The starting design was a nanobody that laid all three of its binding loops (CDRs) against a fungal thioesterase domain-containing protein.

Target sequence: MPRLVFLVQNRLGSVHGGLLATVVDMGGSLALASKGLFATGVSTDINISYISGAKQNEIISVDARCDKLGKTLAFTSVEMTCNGKLVALGRHNKFVAQAYSHPENEIGKK

Starting nanobody: QVQLAESGGGLVQAGGSLRLSCAASGRTYQTLIMGWFRQAPGKERDFVAGIIVSNGSTYYADSVKGRFTITRDNYKNTLYLQMDSLKPEDTAVYYCKGIYLDQDELKLLYVWGQGTLVTVSS

Numbering runs sequentially along each chain, not by an antibody scheme. CDR1 and CDR2 followed the target's strand from Arg3 to Leu7 and reached the helix bearing Leu30, Ala33 and Ser34. CDR3 covered the target's Met26 and formed a salt bridge with its Arg11, while framework and loop residues surrounded its Phe38.

The structures are models, and every effect on binding is a computational judgment of the predicted interface, not a measurement. Each variant was compared with the parent, the best design up to that point. Swapped residues are always the nanobody's.

The first variant combined Ile33→Phe and Leu108→Ile. Ile33 sat among the target's Leu4, Ala33, Ser34 and Phe38, and Leu108 lay on its Met26 and Leu30. Computed binding fell sharply, and no reliable pose emerged. A ring may have crowded position 33, though either swap could have been responsible.

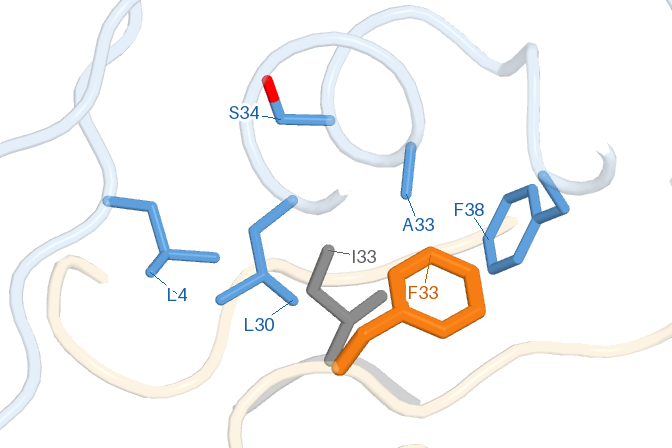
Ile33→Phe overlaid on the parent's pose near target Leu4, Ala33 and Phe38, with the old side chain gray, the new one orange and target residues blue. Dashes in these pictures mark polar contacts in a single prediction; the text goes by what most predictions agree on, which may be fewer bonds.

Ile33→Tyr, on its own, put a hydroxyl-bearing ring into that same hollow. Computed binding went far down, again without a dependable pose. The site probably had too little room for an aromatic side chain.

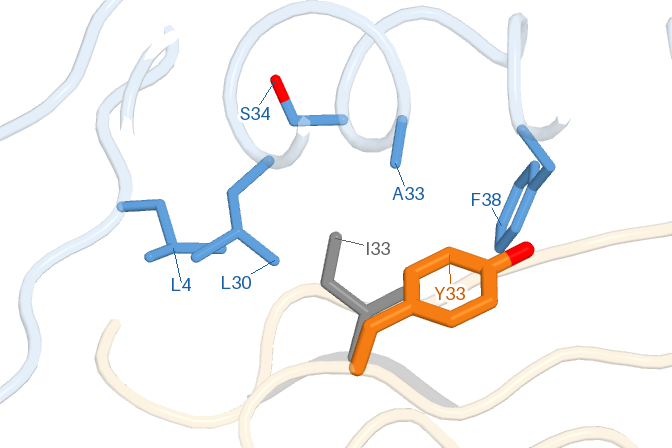
Ile33→Tyr overlaid on the parent's pose among target Leu4, Ala33, Ser34 and Phe38.

Leu32→Val shortened a CDR1 residue that rested on the target's Phe6 and Leu30. Computed binding went up, and this variant became the parent. Val32 kept Leu30 and traded Phe6 for Leu4, while the nanobody's Leu106 left target Leu19. A compact, branched side chain may have fitted better between strand and helix.

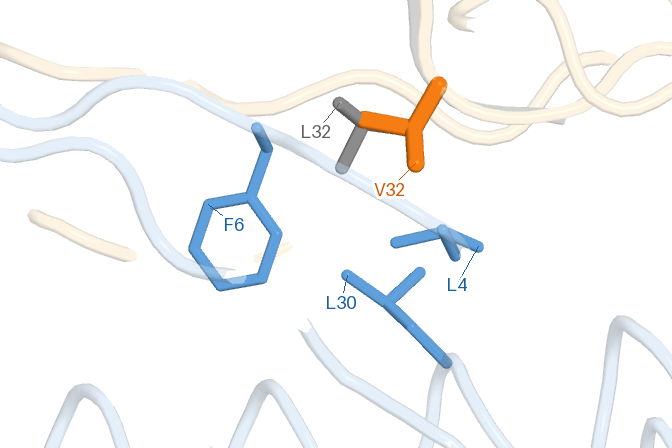
Leu32→Val beside target Leu4, Phe6 and Leu30.

Next came Ser54→Trp with Gln103→Ile. Ser54 hydrogen-bonded to the backbone of target Val5; Gln103 did likewise with Gln9 and touched Val8. Computed binding dropped steeply, leaving the placement uncertain. Neither new side chain could be expected to mimic the small or flexible polar one it replaced.

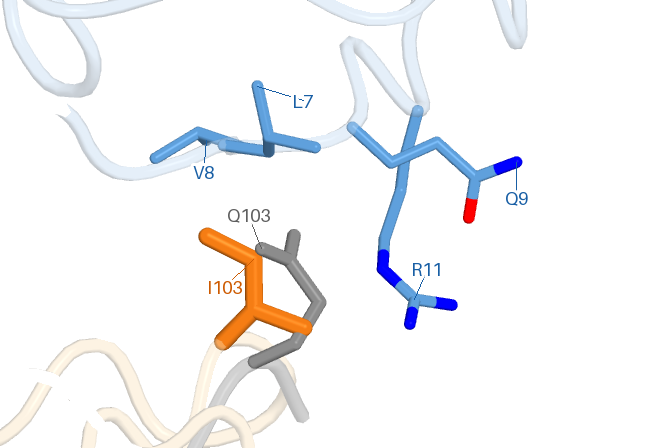
Gln103→Ile overlaid on the parent's pose near target Val8, Gln9 and Arg11.

Ser54→Val changed only the serine bonded to target Val5. Computed binding went down. Valine still touched Val5, but the hydrogen bond disappeared and the nanobody's Gln30 lost target Phe6. New contacts from the nanobody's Val32 and Gln103 apparently did not compensate.

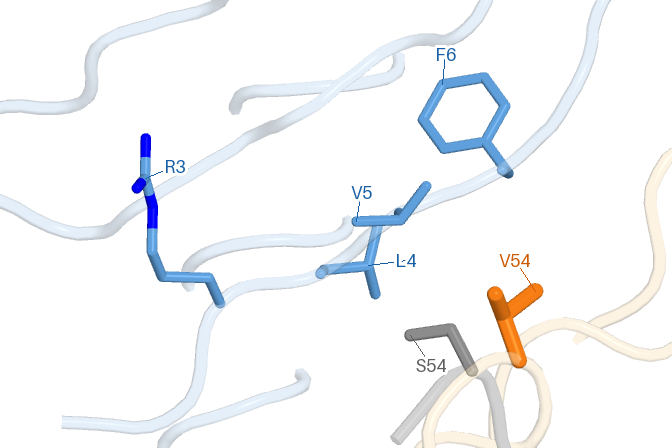
Ser54→Val beside target Arg3, Leu4 and Val5.

Another variant paired Asn55→Asp with Leu101→Phe. Asn55 hydrogen-bonded to the backbone of target Arg3, and Leu101 touched only Met26. Computed binding rose, so both swaps were carried forward. Asp55 kept the bond and lay against Arg3, while Phe101 spanned the target's Phe6, Val8 and Met26. A negative charge near arginine and a broader hydrophobic surface were both plausible benefits, but their shares could not be separated.

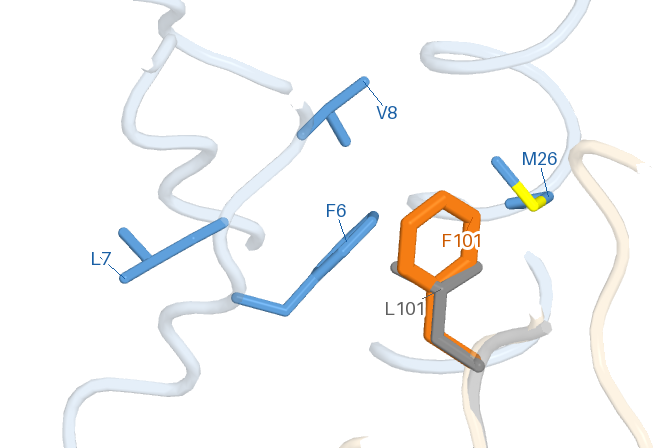
Leu101→Phe among target Phe6, Val8 and Met26.

Phe101→Gly removed that ring from Phe6, Val8 and Met26, while Tyr110→Val shrank a residue that grazed the target's Ser29 and Phe38. The pair sent computed binding far down, with no trustworthy pose. Glycine would have uncovered the hydrophobic patch and may have loosened CDR3, though the tyrosine could also have mattered.

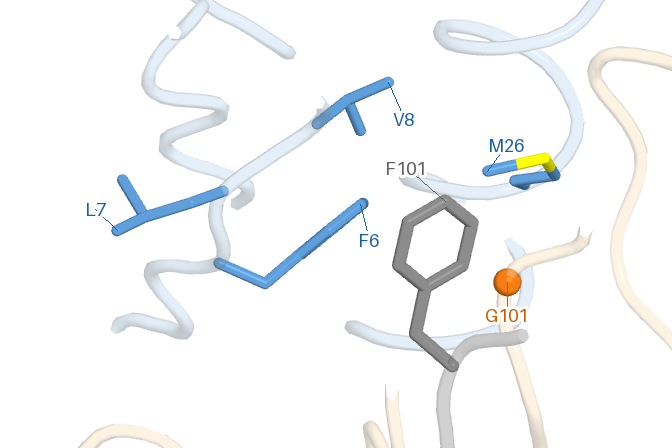
Phe101→Gly beside target Phe6, Val8 and Met26.

Ile52→Arg and Tyr59→Gly altered CDR2. Ile52 touched the target's Leu4 and Ser34; Tyr59 lay along Ser34, Lys35 and Gly36 and hydrogen-bonded to the Ala33 backbone. Computed binding plunged, and the complex could not be modelled with confidence. Putting a positive charge near target Arg3 and removing tyrosine's hold on the helix were both likely costs.

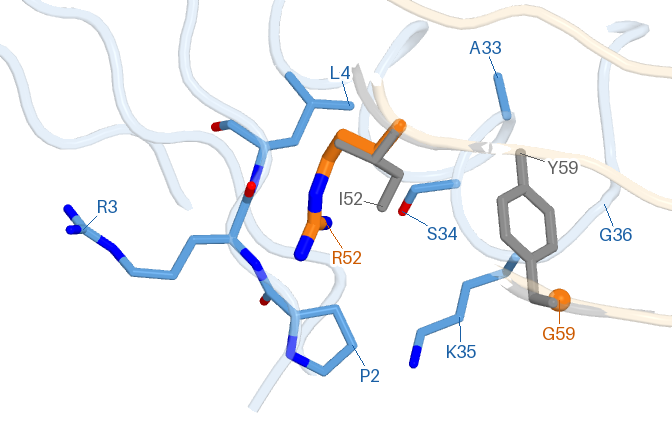
Ile52→Arg and Tyr59→Gly overlaid on the parent's pose near target Arg3, Leu4, Ser34 and Lys35.

Ser54→Val was then tried in the current parent, where the serine bonded to the backbones of both target Arg3 and Val5. Computed binding went down a long way. Val54 touched Val5 without either bond, and the nanobody's Asp55 let go of Arg3. In this setting the serine seemed to hold the loop against the strand.

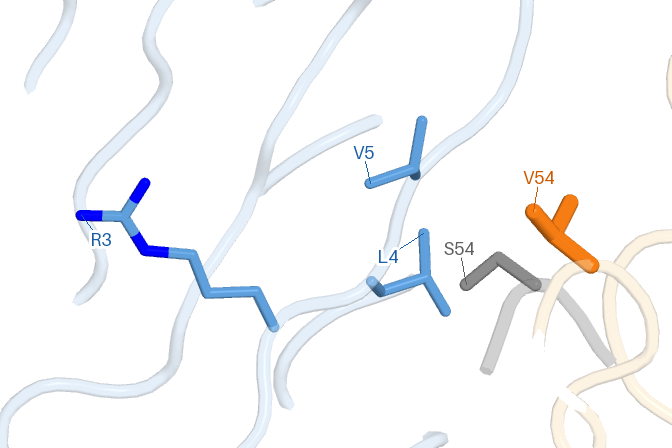
Ser54→Val alongside target Arg3, Leu4 and Val5.

Gln30→Met was combined with Ile33→Phe. Gln30 touched the target's Phe6 and Leu7 and bonded to the Leu7 backbone; Ile33 still occupied its hollow beside Phe38. There was a large fall in computed binding and no settled pose. That agreed with the earlier rings at position 33, although losing glutamine's amide may have contributed.

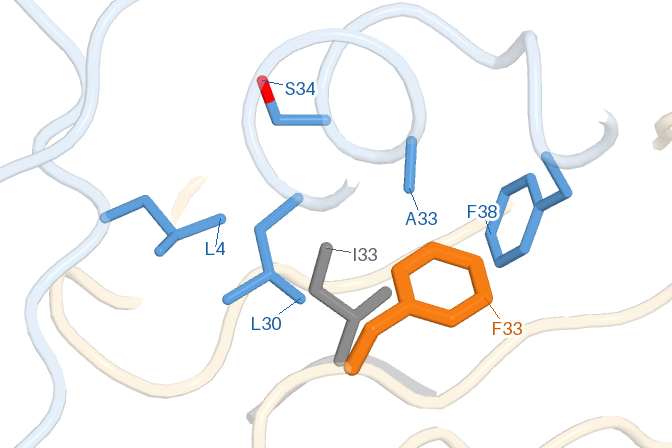
Ile33→Phe overlaid on the parent's pose among target Leu4, Ala33, Ser34 and Phe38.

Ile33→Val trimmed the residue in that hollow, and Tyr59→Arg replaced the ring bonded to target Ala33. Computed binding declined. Val33 only brushed the target's Leu4, Leu30 and Phe38. Arg59 bonded to the backbone of target Lys35 and formed a salt bridge with Glu106, but these gains apparently did not cover the looser packing and the lost Ala33 bond.

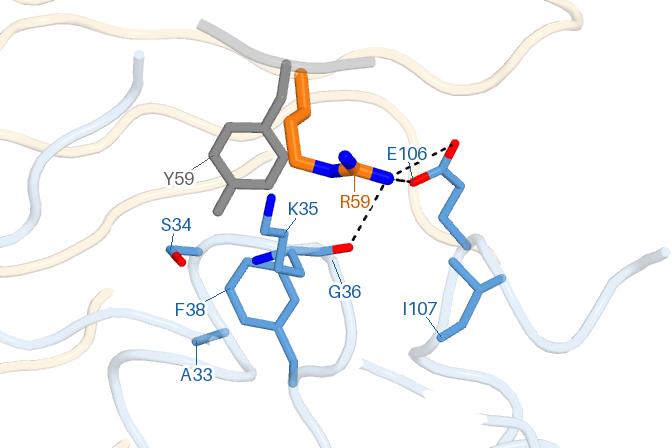
Tyr59→Arg near target Ala33, Lys35 and Glu106.

Asp55→Ser and Tyr59→Ser shortened the residues lying against target Arg3 and the end of the helix, respectively. Together they lowered computed binding. Ser55 kept the Arg3 backbone bond, but Ser59 made no lasting contact, and the nanobody's Ile33 lost target Phe38. Serine was probably too short to stand in for tyrosine.

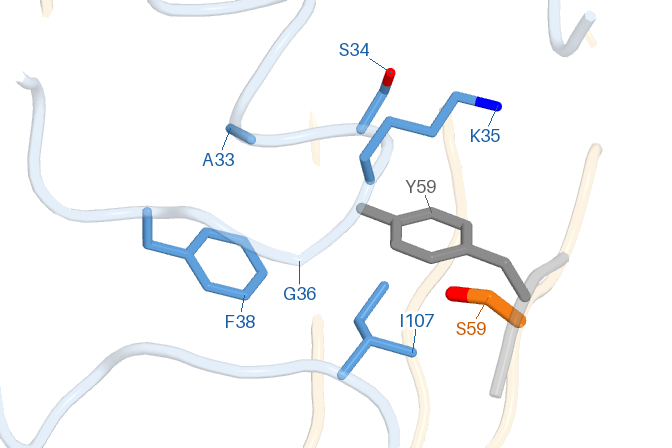
Tyr59→Ser near target Ala33, Ser34, Lys35 and Gly36.

Val32→Thr was paired with Ser54→Val. Val32 touched the target's Leu4 and Leu30, and Ser54 bonded to its Arg3 and Val5. Computed binding went up, making this the new parent. Thr32 met Phe6 and Leu30, while Val54 covered Leu4 and Val5. The nanobody's Ile33 shifted toward target Leu30, and its Lys97 gained a bond to the Phe38 backbone.

Because Val54 alone had lowered computed binding in the same parent, Thr32 made the difference, although it was never tested without Val54. Perhaps the two loops resettled together, with position 54 taking over Leu4 from position 32.

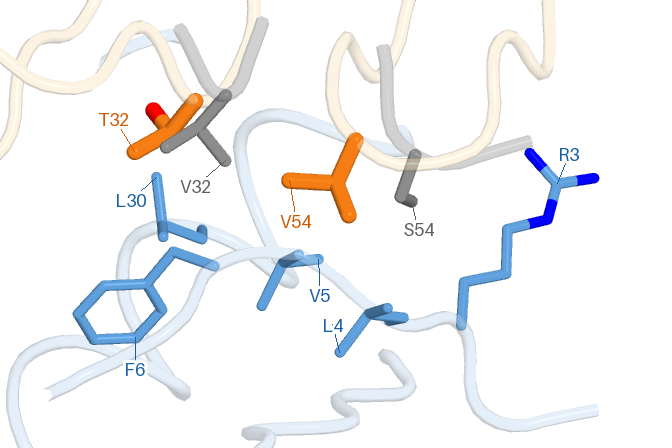
Val32→Thr and Ser54→Val beside target Leu4, Val5, Phe6 and Leu30.

Ser57→Gly removed a side chain touching target Arg3, and Phe101→Leu restored the original residue over Phe6, Val8 and Met26. Computed binding sank heavily. Gly57 had no persistent partner, Leu101 reached only Met26, and Thr32 lost target Phe6. This supported the value of the ring without isolating it.

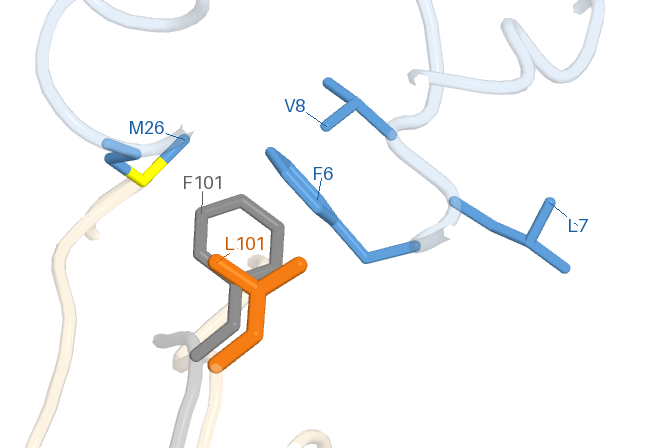
Phe101→Leu beside target Phe6, Val8 and Met26.

Lys107→Leu and Leu108→Tyr changed neighbors in CDR3. Lys107 skimmed target Met26, whereas Leu108 rested on Met26 and Leu30. Computed binding went far down, and no convincing pose remained. Tyrosine may have been too bulky against the helix, but the lysine swap could not be excluded.

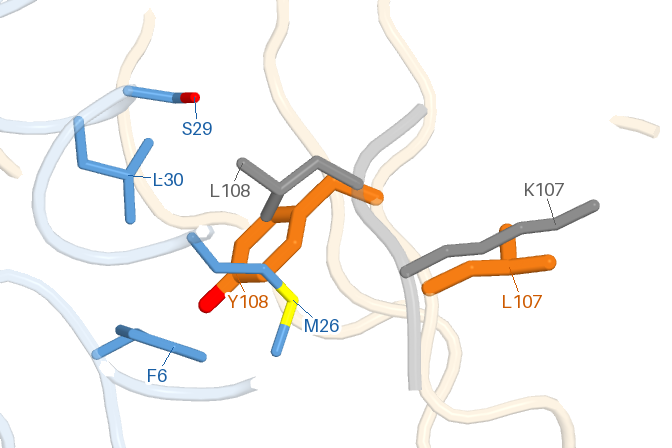
Lys107→Leu and Leu108→Tyr overlaid on the parent's pose near target Met26, Ser29 and Leu30.

Asp55→Glu lengthened a residue now only lightly touching the target's Arg3 and Leu4, while Leu108→Asp replaced the leucine on Met26 and Leu30. A steep drop in computed binding followed, with the pose unresolved. Burying a carboxylate against hydrophobic side chains seemed the likelier cause.

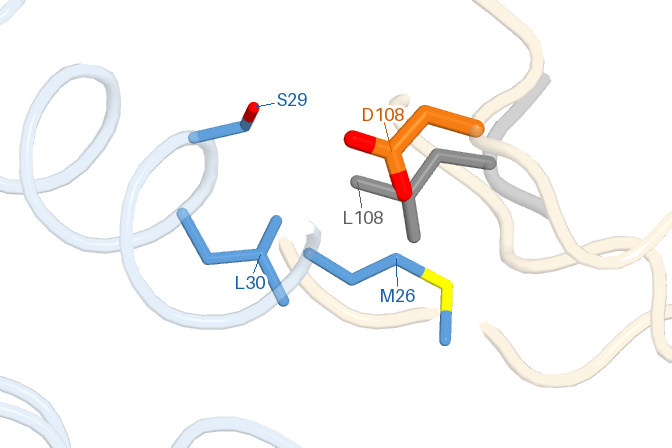
Leu108→Asp overlaid on the parent's pose near target Met26, Ser29 and Leu30.

Ile33→Leu came with Tyr59→Lys. Ile33 now touched the target's Leu30, Ala33 and Phe38, and Tyr59 bonded to Ala33 and touched Ser34. Computed binding fell greatly. Leu33 moved toward Leu4 and Ser34, leaving Leu30 and Phe38, while Lys59 met only target Lys35. Altered branching, the missing hydrogen bond and neighboring positive charges could each have contributed.

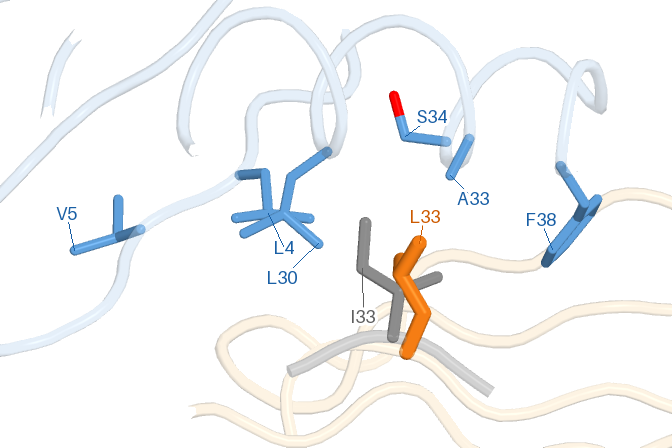
Ile33→Leu among target Leu4, Leu30, Ala33, Ser34 and Phe38.

Ile99→Phe enlarged a residue lying on the target's Leu30 and Phe38, and Phe101→Asp replaced the ring over Phe6, Val8 and Met26. Computed binding went down drastically, with no reliable placement. Crowding at one site or a charge on the other's hydrophobic patch could explain it.

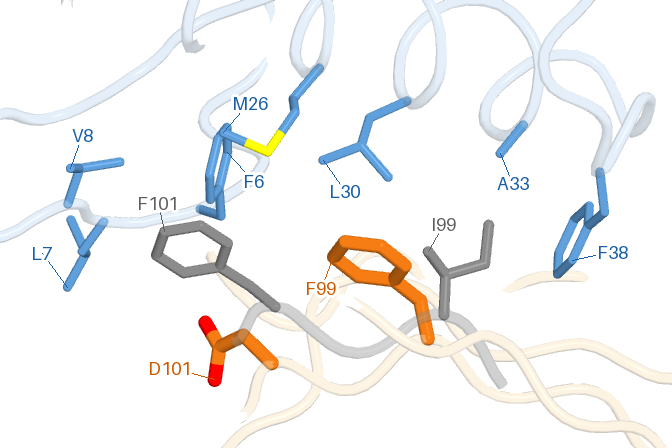
Ile99→Phe and Phe101→Asp overlaid on the parent's pose near target Phe6, Met26, Leu30 and Phe38.

Tyr59→Met and Lys97→Met replaced the residues bonded to the backbones of target Ala33 and Phe38, respectively. Computed binding dropped sharply, and the pose became uncertain. Methionine offered hydrophobic surface but no side-chain hydrogen-bond donor, which probably mattered at one or both sites.

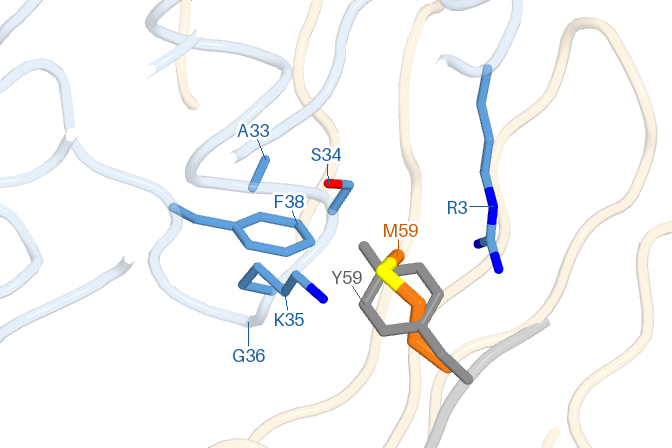
Tyr59→Met overlaid on the parent's pose near target Ala33, Ser34 and Lys35.

The best design overall was the variant that introduced Thr32 and Val54, with Asp55 and Phe101 inherited. Its computed binding was far above that of the start, and its interface was predicted with confidence.

Final nanobody: QVQLAESGGGLVQAGGSLRLSCAASGRTYQTTIMGWFRQAPGKERDFVAGIIVVDGSTYYADSVKGRFTITRDNYKNTLYLQMDSLKPEDTAVYYCKGIYFDQDELKLLYVWGQGTLVTVSS

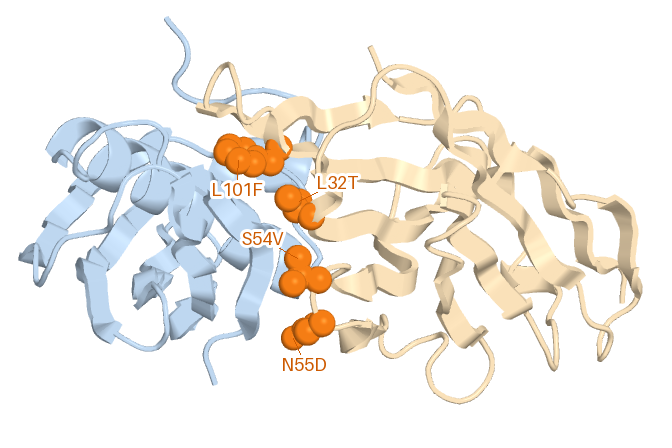
The whole final complex, with the target pale blue, the nanobody pale orange and side chains differing from the start as orange spheres.

For this target, the predictions favor close hydrophobic coverage of its Phe6, Met26, Leu30 and Phe38. On the nanobody, that means an aromatic ring at 101 and medium aliphatic side chains at 33, 99 and 108, with isoleucine preferred at 33. Position 32 suits a small branched residue, and valine at 54 was favored only alongside Thr32; otherwise serine did better.

Around that core, the predictions favor keeping the nanobody's Tyr59 and Lys97, bonded to the target's Ala33 and Phe38 backbones. Its Gln30 and Gln103 also held target backbone, and its Asp104 paired with target Arg11. The changes to avoid are rings at 33, charges on the hydrophobic patches, shrinking Phe101 and removing those backbone-bonding groups, although most of these lessons came from paired swaps and remain inferences.